# A nanobody against a PrcB family protein, one mutation at a time

The surface this nanobody covered combined a helix with a strand and several loops, mixing greasy side chains with charged and polar ones. It belonged to a protease complex subunit PrcB family protein from Thermoanaerobacterium, and the sequence used may be a single domain of it. Structures were computed and binding outcomes were judged from their modelled interfaces, so nothing here was measured.

Target sequence: MNNEEVIHMMLKKATTLPQNVQDVLNKMLDHQDYSLVSSNGLYYIIATRGEMRTSGYSINIDDAKIIKDSDDTTLEVNVSYVNPARDSYVSQVLTYPHDVKSFTYDGKITKVIINTKVGRNITKVNYIKM

Starting nanobody: QVQLVESGGGVVQPGRSLRLSCAASGSTSGIFKMGWYRQAPGKQRELVASIGVYSGRTNYADSVKGRFTISRDNSKNTMYLQMNSLKPEDTAVYYCYAAALNPSVARQGGVDTYWGQGTQVTVSS

Predicted starting complex, target first:
Amino acid sequence: MNNEEVIHMMLKKATTLPQNVQDVLNKMLDHQDYSLVSSNGLYYIIATRGEMRTSGYSINIDDAKIIKDSDDTTLEVNVSYVNPARDSYVSQVLTYPHDVKSFTYDGKITKVIINTKVGRNITKVNYIKM
Amino acid sequence: QVQLVESGGGVVQPGRSLRLSCAASGSTSGIFKMGWYRQAPGKQRELVASIGVYSGRTNYADSVKGRFTISRDNSKNTMYLQMNSLKPEDTAVYYCYAAALNPSVARQGGVDTYWGQGTQVTVSS
Repeated sequence: MNNEEVIHMMLKKATTLPQNVQDVLNKMLDHQDYSLVSSNGLYYIIATRGEMRTSGYSINIDDAKIIKDSDDTTLEVNVSYVNPARDSYVSQVLTYPHDVKSFTYDGKITKVIINTKVGRNITKVNYIKM
Repeated sequence: QVQLVESGGGVVQPGRSLRLSCAASGSTSGIFKMGWYRQAPGKQRELVASIGVYSGRTNYADSVKGRFTISRDNSKNTMYLQMNSLKPEDTAVYYCYAAALNPSVARQGGVDTYWGQGTQVTVSS
């Protein structure tokens, strides 16, 4: 525990996606999921919420850090969800909220932990993605 | 740039079957999901069934599970809804929809959604 190395990642919004990253996003948009994909020296974090019946839903990849110990290099990602307020005016349009962020890291990531937040509620979910 | 055309609606007796079709044309390569919504008079539009083009995942409203089957013909960009054991409660306008990747559409978070005009299904004695 005291021998852990922690590196906070600088996340960039990914506005143009490499084809292999786009292919993974295409498979995820219709359901809730998370994925980590590498391409051209970058890692891409993909987060999707699936199909929503209205506007007003969103998702944001807030931050990420690498936690390195003797067994694993773990990417820990914090993600926030926004739901429309009960009385808010929303458009009656199908939406597919998602977010993609990139960062650089020279090592191999062996484990991914996703923490999700909706309002003040935080749920920790463990994922192992290639 | 996607056009959706529904067909197959009509008037049928309870317990009978109908098959709805939705043909997609135009710039269809970005479609990642298709499905059916329905709207009865005085009610909100509700999901009936959907299918992920890449994932193959299907989803059904509880009210239609076991009676309705969604499928796609990969060769024709056409989606079907087989509706068996129809009930008066299934009476509605049925709308085909498709979701397509469009990174230029800021209001959709990089996706765009297309709707057909709807086809009427009436189940009555």

Residues are numbered sequentially along each chain, with no antibody numbering scheme. At the outset, the binder's CDR1 and CDR2 loops lay against the target's Asn26 to His31 stretch, while CDR1, CDR3 and the framework reached target Glu51, Leu94 and Tyr96. Each step mutated the running best and was compared with it.

## 1. Glycine 52 to isoleucine

Our calculations indicated that changing glycine 52 to isoleucine disfavored complex formation. In CDR2, the glycine had only grazed target Asp30. Isoleucine packed against it, but the pose shifted. Binder Arg57 traded its packing on target His31 for a salt bridge to Asp30, binder Ser55 lost its hydrogen bond to Asp30, and binder Tyr97 left target Leu94.

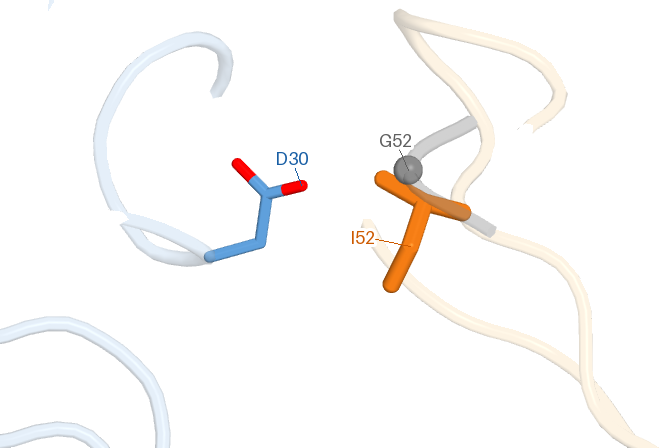
Glycine 52 to isoleucine beside target Asp30, with the old side chain in gray, the new one in orange and the target in blue. These views use one predicted model apiece and draw its polar contacts as dashes; the text counts only contacts that most of the models share.

## 2. Glycine 52 to leucine

Mutating glycine 52 to leucine weakened predicted affinity. Leucine also leaned on target Asp30 and moved the pose. Despite new contacts, including the same salt bridge, binder Lys33, Tyr37 and Arg57 lost their packing on target Tyr96, Leu94 and His31, respectively. Branching farther from the backbone did not appear to ease the fit.

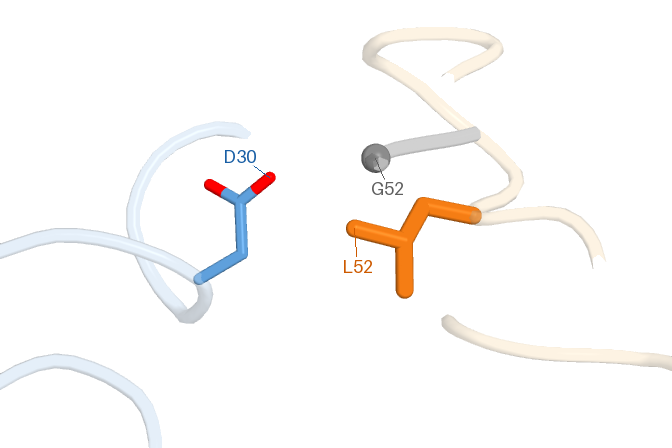
Glycine 52 to leucine, with target Asp30.

## 3. Glycine 52 to threonine

The glycine 52 to threonine change seemed to hurt modelled binding. This smaller, polar residue met target Asp30 without displacing the binder. Even so, the Arg57 salt bridge again came at the expense of the binder's Ser55 hydrogen bond and its packing on target His31.

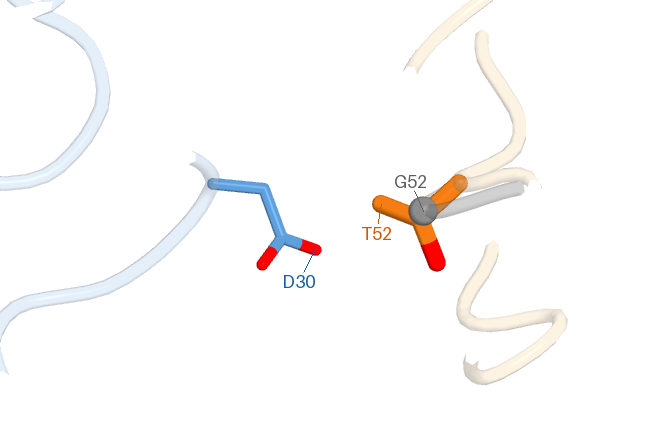
Glycine 52 to threonine, with target Asp30.

## 4. Glycine 52 to lysine

Changing glycine 52 to lysine was predicted to weaken binding greatly. A positive charge might seem a natural partner for target Asp30, but no reliable pose emerged. All four replacements added a side chain where there had been none, suggesting that this spot needed glycine's small size or flexibility. The starting design remained the running best.

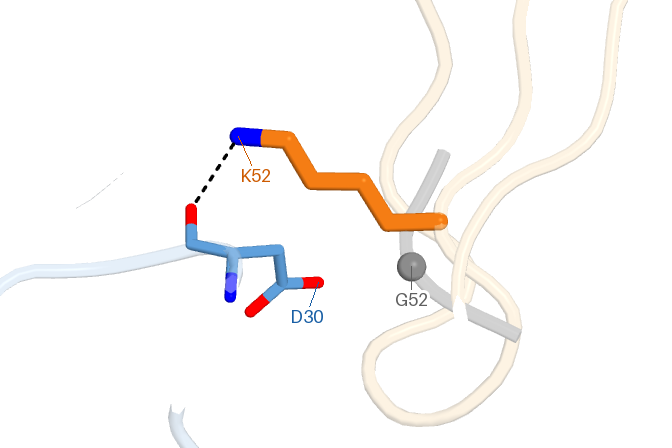
Glycine 52 to lysine, with target Asp30.

## 5. Proline 103 to isoleucine

In our calculations, mutating proline 103 to isoleucine favored the complex, and it was carried forward. The CDR3 proline had made no consistent contact, while isoleucine just brushed Gln22 on the target helix. So light a touch hardly explained the gain; releasing proline's backbone constraint may have let the loop settle.

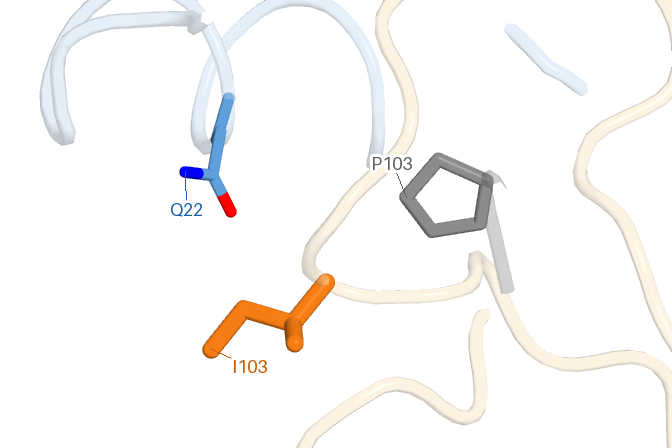
Proline 103 to isoleucine near target Gln22, with the old binder laid onto the new pose.

## 6. Threonine 113 to valine

Swapping threonine 113 for valine improved predicted affinity, and the mutation joined the running best. This CDR3 threonine had only skimmed target Leu94 and Tyr96, whereas valine packed on Leu94. The two residues have nearly the same shape, so replacing a hydroxyl with a methyl probably gave the greasy leucine a more suitable neighbor.

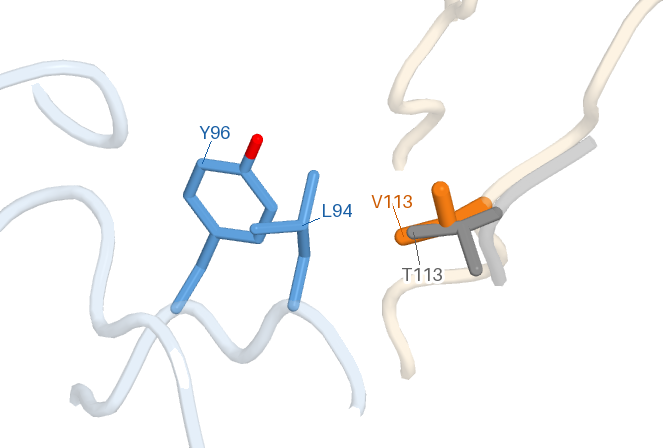
Threonine 113 to valine, with target Leu94 and Tyr96.

## 7. Glutamine 108 to glutamate

The glutamine 108 to glutamate change seemed to do little to computed binding and was not kept. In CDR3, glutamine had hydrogen bonded to the backbone of target Val100. Glutamate, which lacks the amide donor, found no lasting partner, so that bond was apparently dispensable.

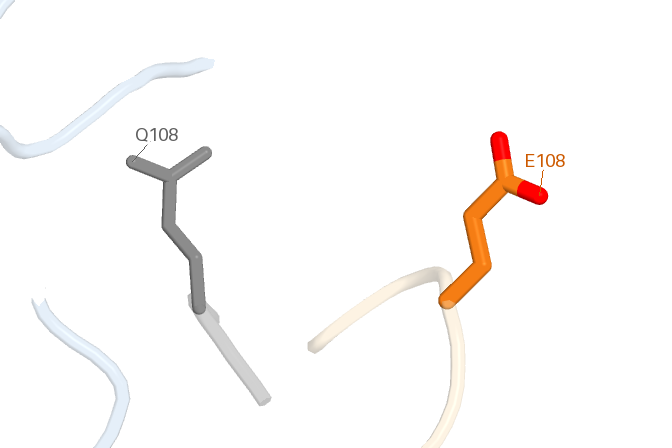
Glutamine 108 to glutamate, with the old binder laid onto the new pose and no target residue close enough to draw.

## 8. Phenylalanine 32 to isoleucine

The predicted effect of phenylalanine 32 to isoleucine was a large loss of binding. The CDR1 ring had spanned target Asn26, Leu29, Asp30 and Tyr96, while isoleucine reached only Leu29 and Tyr96. The pose shifted, and a few new contacts came as binder Lys33 and Tyr37 lost packing. Hydrophobicity alone apparently could not replace a broad, flat ring.

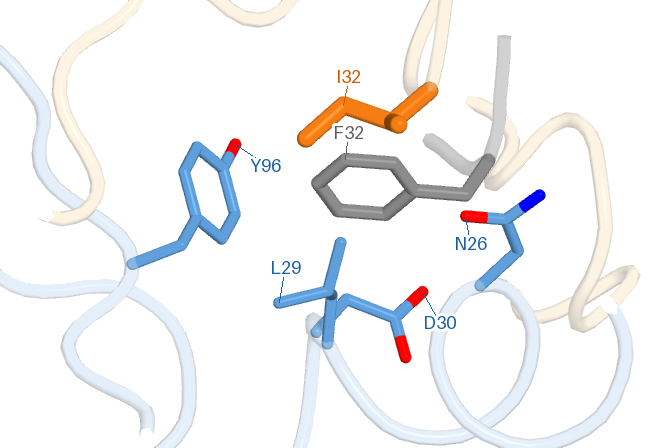
Phenylalanine 32 to isoleucine, with target Asn26, Leu29, Asp30 and Tyr96.

## 9. Tyrosine 97 to glycine

Our calculations indicated that tyrosine 97 to glycine disfavored the complex. This CDR3 tyrosine had done two jobs, hydrogen bonding to target Glu51 and packing on target Leu94. Glycine did neither. The binder's framework Tyr37 picked up a hydrogen bond to Glu51, but that seemingly could not make up for the missing ring.

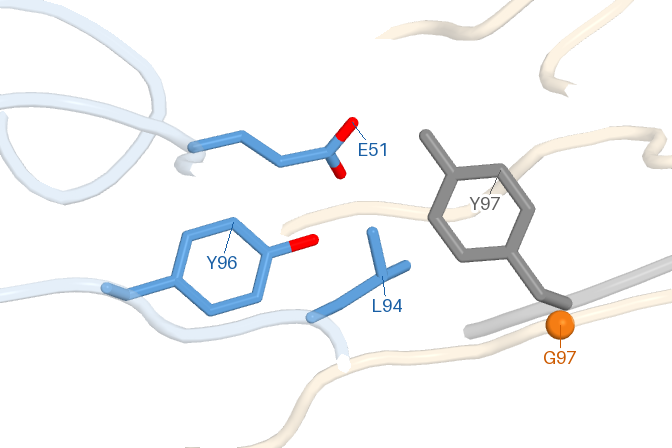
Tyrosine 97 to glycine, with target Glu51, Leu94 and Tyr96.

## 10. Arginine 57 to leucine

Mutating arginine 57 to leucine left predicted affinity about where it was, and arginine stayed. In CDR2, it had both packed against and hydrogen bonded to target His31. Leucine preserved only the packing, which suggested that the charge and hydrogen bond added little.

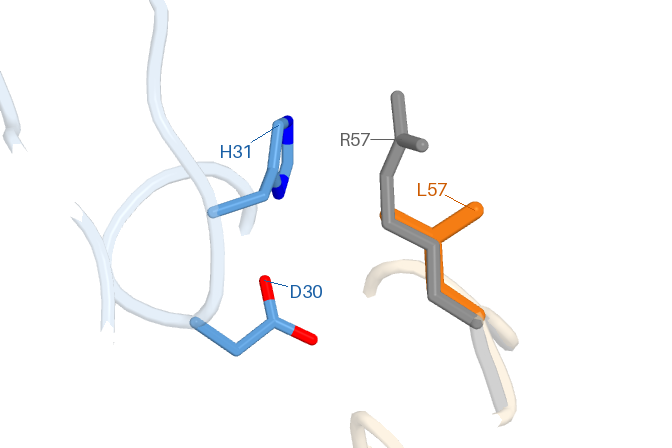
Arginine 57 to leucine, with target Asp30 and His31.

## 11. Phenylalanine 32 to glycine

The phenylalanine 32 to glycine change appeared to hurt modelled binding badly. Of the ring's contacts, only a faint one with target Asn26 survived, and binder Leu101 also came off target Leu29. Together with step 8, this pointed to the ring as an anchor that may also support neighboring packing.

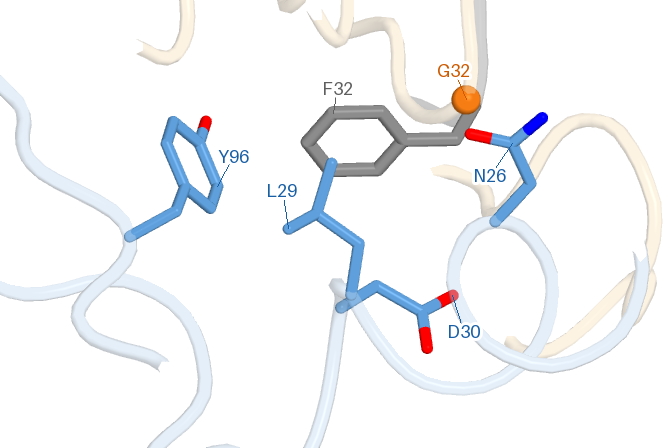
Phenylalanine 32 to glycine, with target Asn26, Leu29, Asp30 and Tyr96.

## 12. Lysine 33 to leucine

Changing lysine 33 to leucine was predicted to strengthen binding, giving a new running best. The CDR1 lysine had packed on target Asp30 and Tyr96 and formed a salt bridge with target Glu51. Leucine kept the packing and gave up the bridge, while binder Tyr37 gained a hydrogen bond to Glu51 and binder Tyr97 packed against it. A compact, neutral side chain may have avoided the cost of burying a charge while leaving room for both tyrosines.

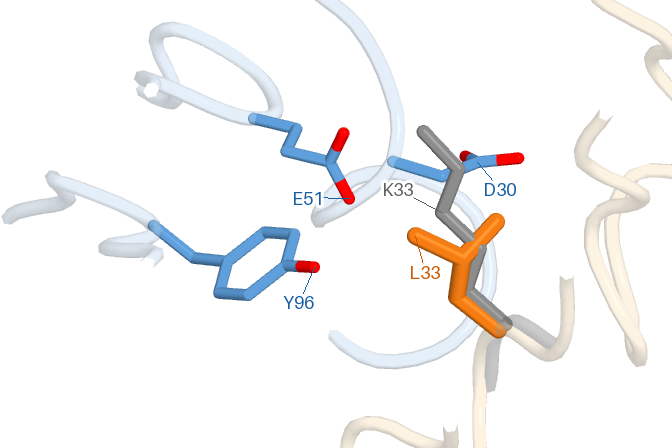
Lysine 33 to leucine, with target Asp30, Glu51 and Tyr96.

## 13. Valine 111 to asparagine

By our calculations, valine 111 to asparagine worked against complex formation. Both residues packed on target Tyr96 from CDR3, but with asparagine, binder Phe32 lost target Asn26 and Asp30, and binder Leu101 lost target Leu25. A polar amide probably suited the aromatic surface less well and unsettled the nearby packing.

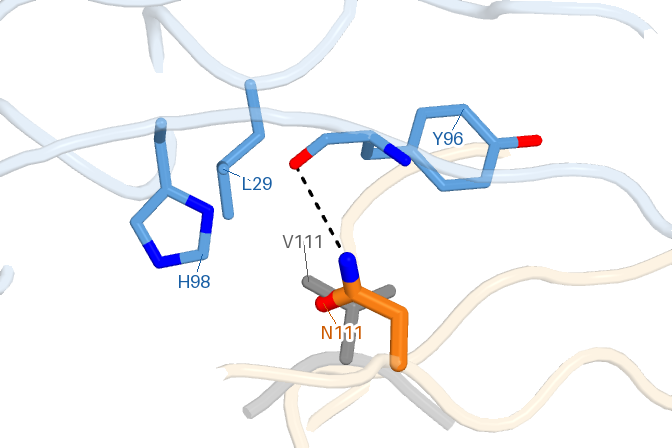
Valine 111 to asparagine, with target Leu29, Tyr96 and His98.

## 14. Leucine 33 to phenylalanine

Replacing leucine 33 with phenylalanine lowered predicted affinity. The ring still touched target Asp30 and Tyr96, but the two tyrosine contacts with target Glu51 gained in step 12 disappeared, and binder Phe32 lost Asp30. The site seemed to have room for leucine but not for a bulkier ring, so leucine stayed.

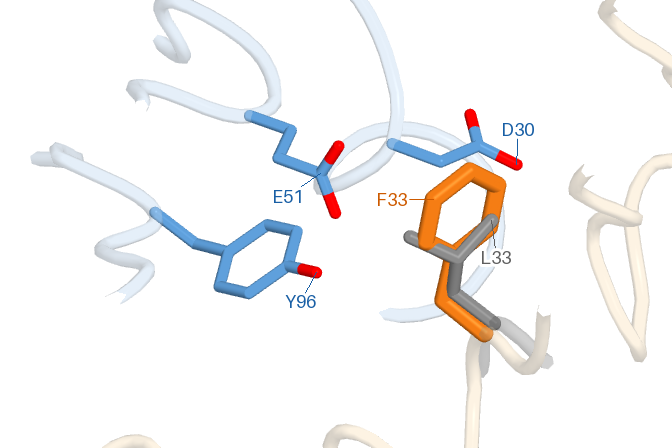
Leucine 33 to phenylalanine, with target Asp30, Glu51 and Tyr96.

## 15. Arginine 107 to histidine

The arginine 107 to histidine change seemed to leave computed binding much as it was, and it was not adopted. The CDR3 arginine had made only glancing contact with target Thr15, and histidine made none that persisted. There was apparently little to lose at this edge of the interface.

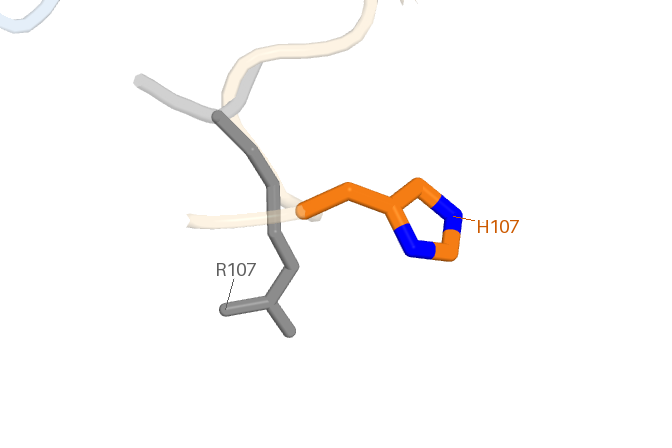
Arginine 107 to histidine, with the old binder laid onto the new pose and no target residue close enough to draw.

## 16. Glutamine 108 to tryptophan

Mutating glutamine 108 to tryptophan was expected to leave binding essentially as it was, so glutamine remained. In this running best, it had packed on and hydrogen bonded to target Lys13. Tryptophan instead spread over target Ala14, Thr15, Leu17 and Val100. The contacts did not reveal why this wider coverage brought no gain, but as in step 7, the position looked tolerant.

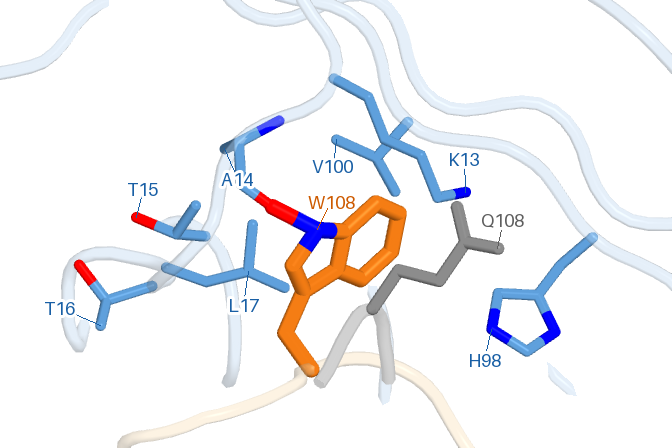
Glutamine 108 to tryptophan, with nearby target residues including Lys13, Ala14, Thr15, Leu17 and Val100.

## The resulting design

The overall best carried lysine 33 to leucine, proline 103 to isoleucine and threonine 113 to valine. It was predicted to bind far better than the starting nanobody, with a confidently modelled interface.

Final nanobody: QVQLVESGGGVVQPGRSLRLSCAASGSTSGIFLMGWYRQAPGKQRELVASIGVYSGRTNYADSVKGRFTISRDNSKNTMYLQMNSLKPEDTAVYYCYAAALNISVARQGGVDVYWGQGTQVTVSS

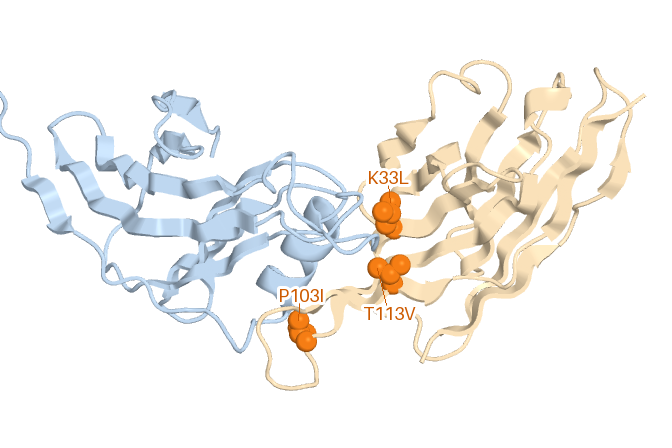
The whole final complex, with the target in pale blue, the binder in pale orange and the side chains that differ from the start as orange spheres.

## What this target wants

The predictions favored close, largely hydrophobic packing around target Leu29, Leu94 and Tyr96. On the binder, that meant an aromatic ring at 32, a medium-sized aliphatic residue at 33, and small nonpolar valines at 111 and 113. Tyrosine suited binder position 97, where it served both target Leu94 and Glu51, and isoleucine was preferred to proline at 103.

They also favored keeping glycine at binder position 52, beside target Asp30. The changes to avoid were adding a side chain there, shrinking Phe32 or Tyr97, crowding position 33, and putting a polar amide at 111. Binder positions 57, 107 and 108 tolerated the replacements tried. Salt bridges were a poor guide on this surface: designs that gained one to Asp30 fared worse in the predictions, while the design that gave up the one to Glu51 fared better.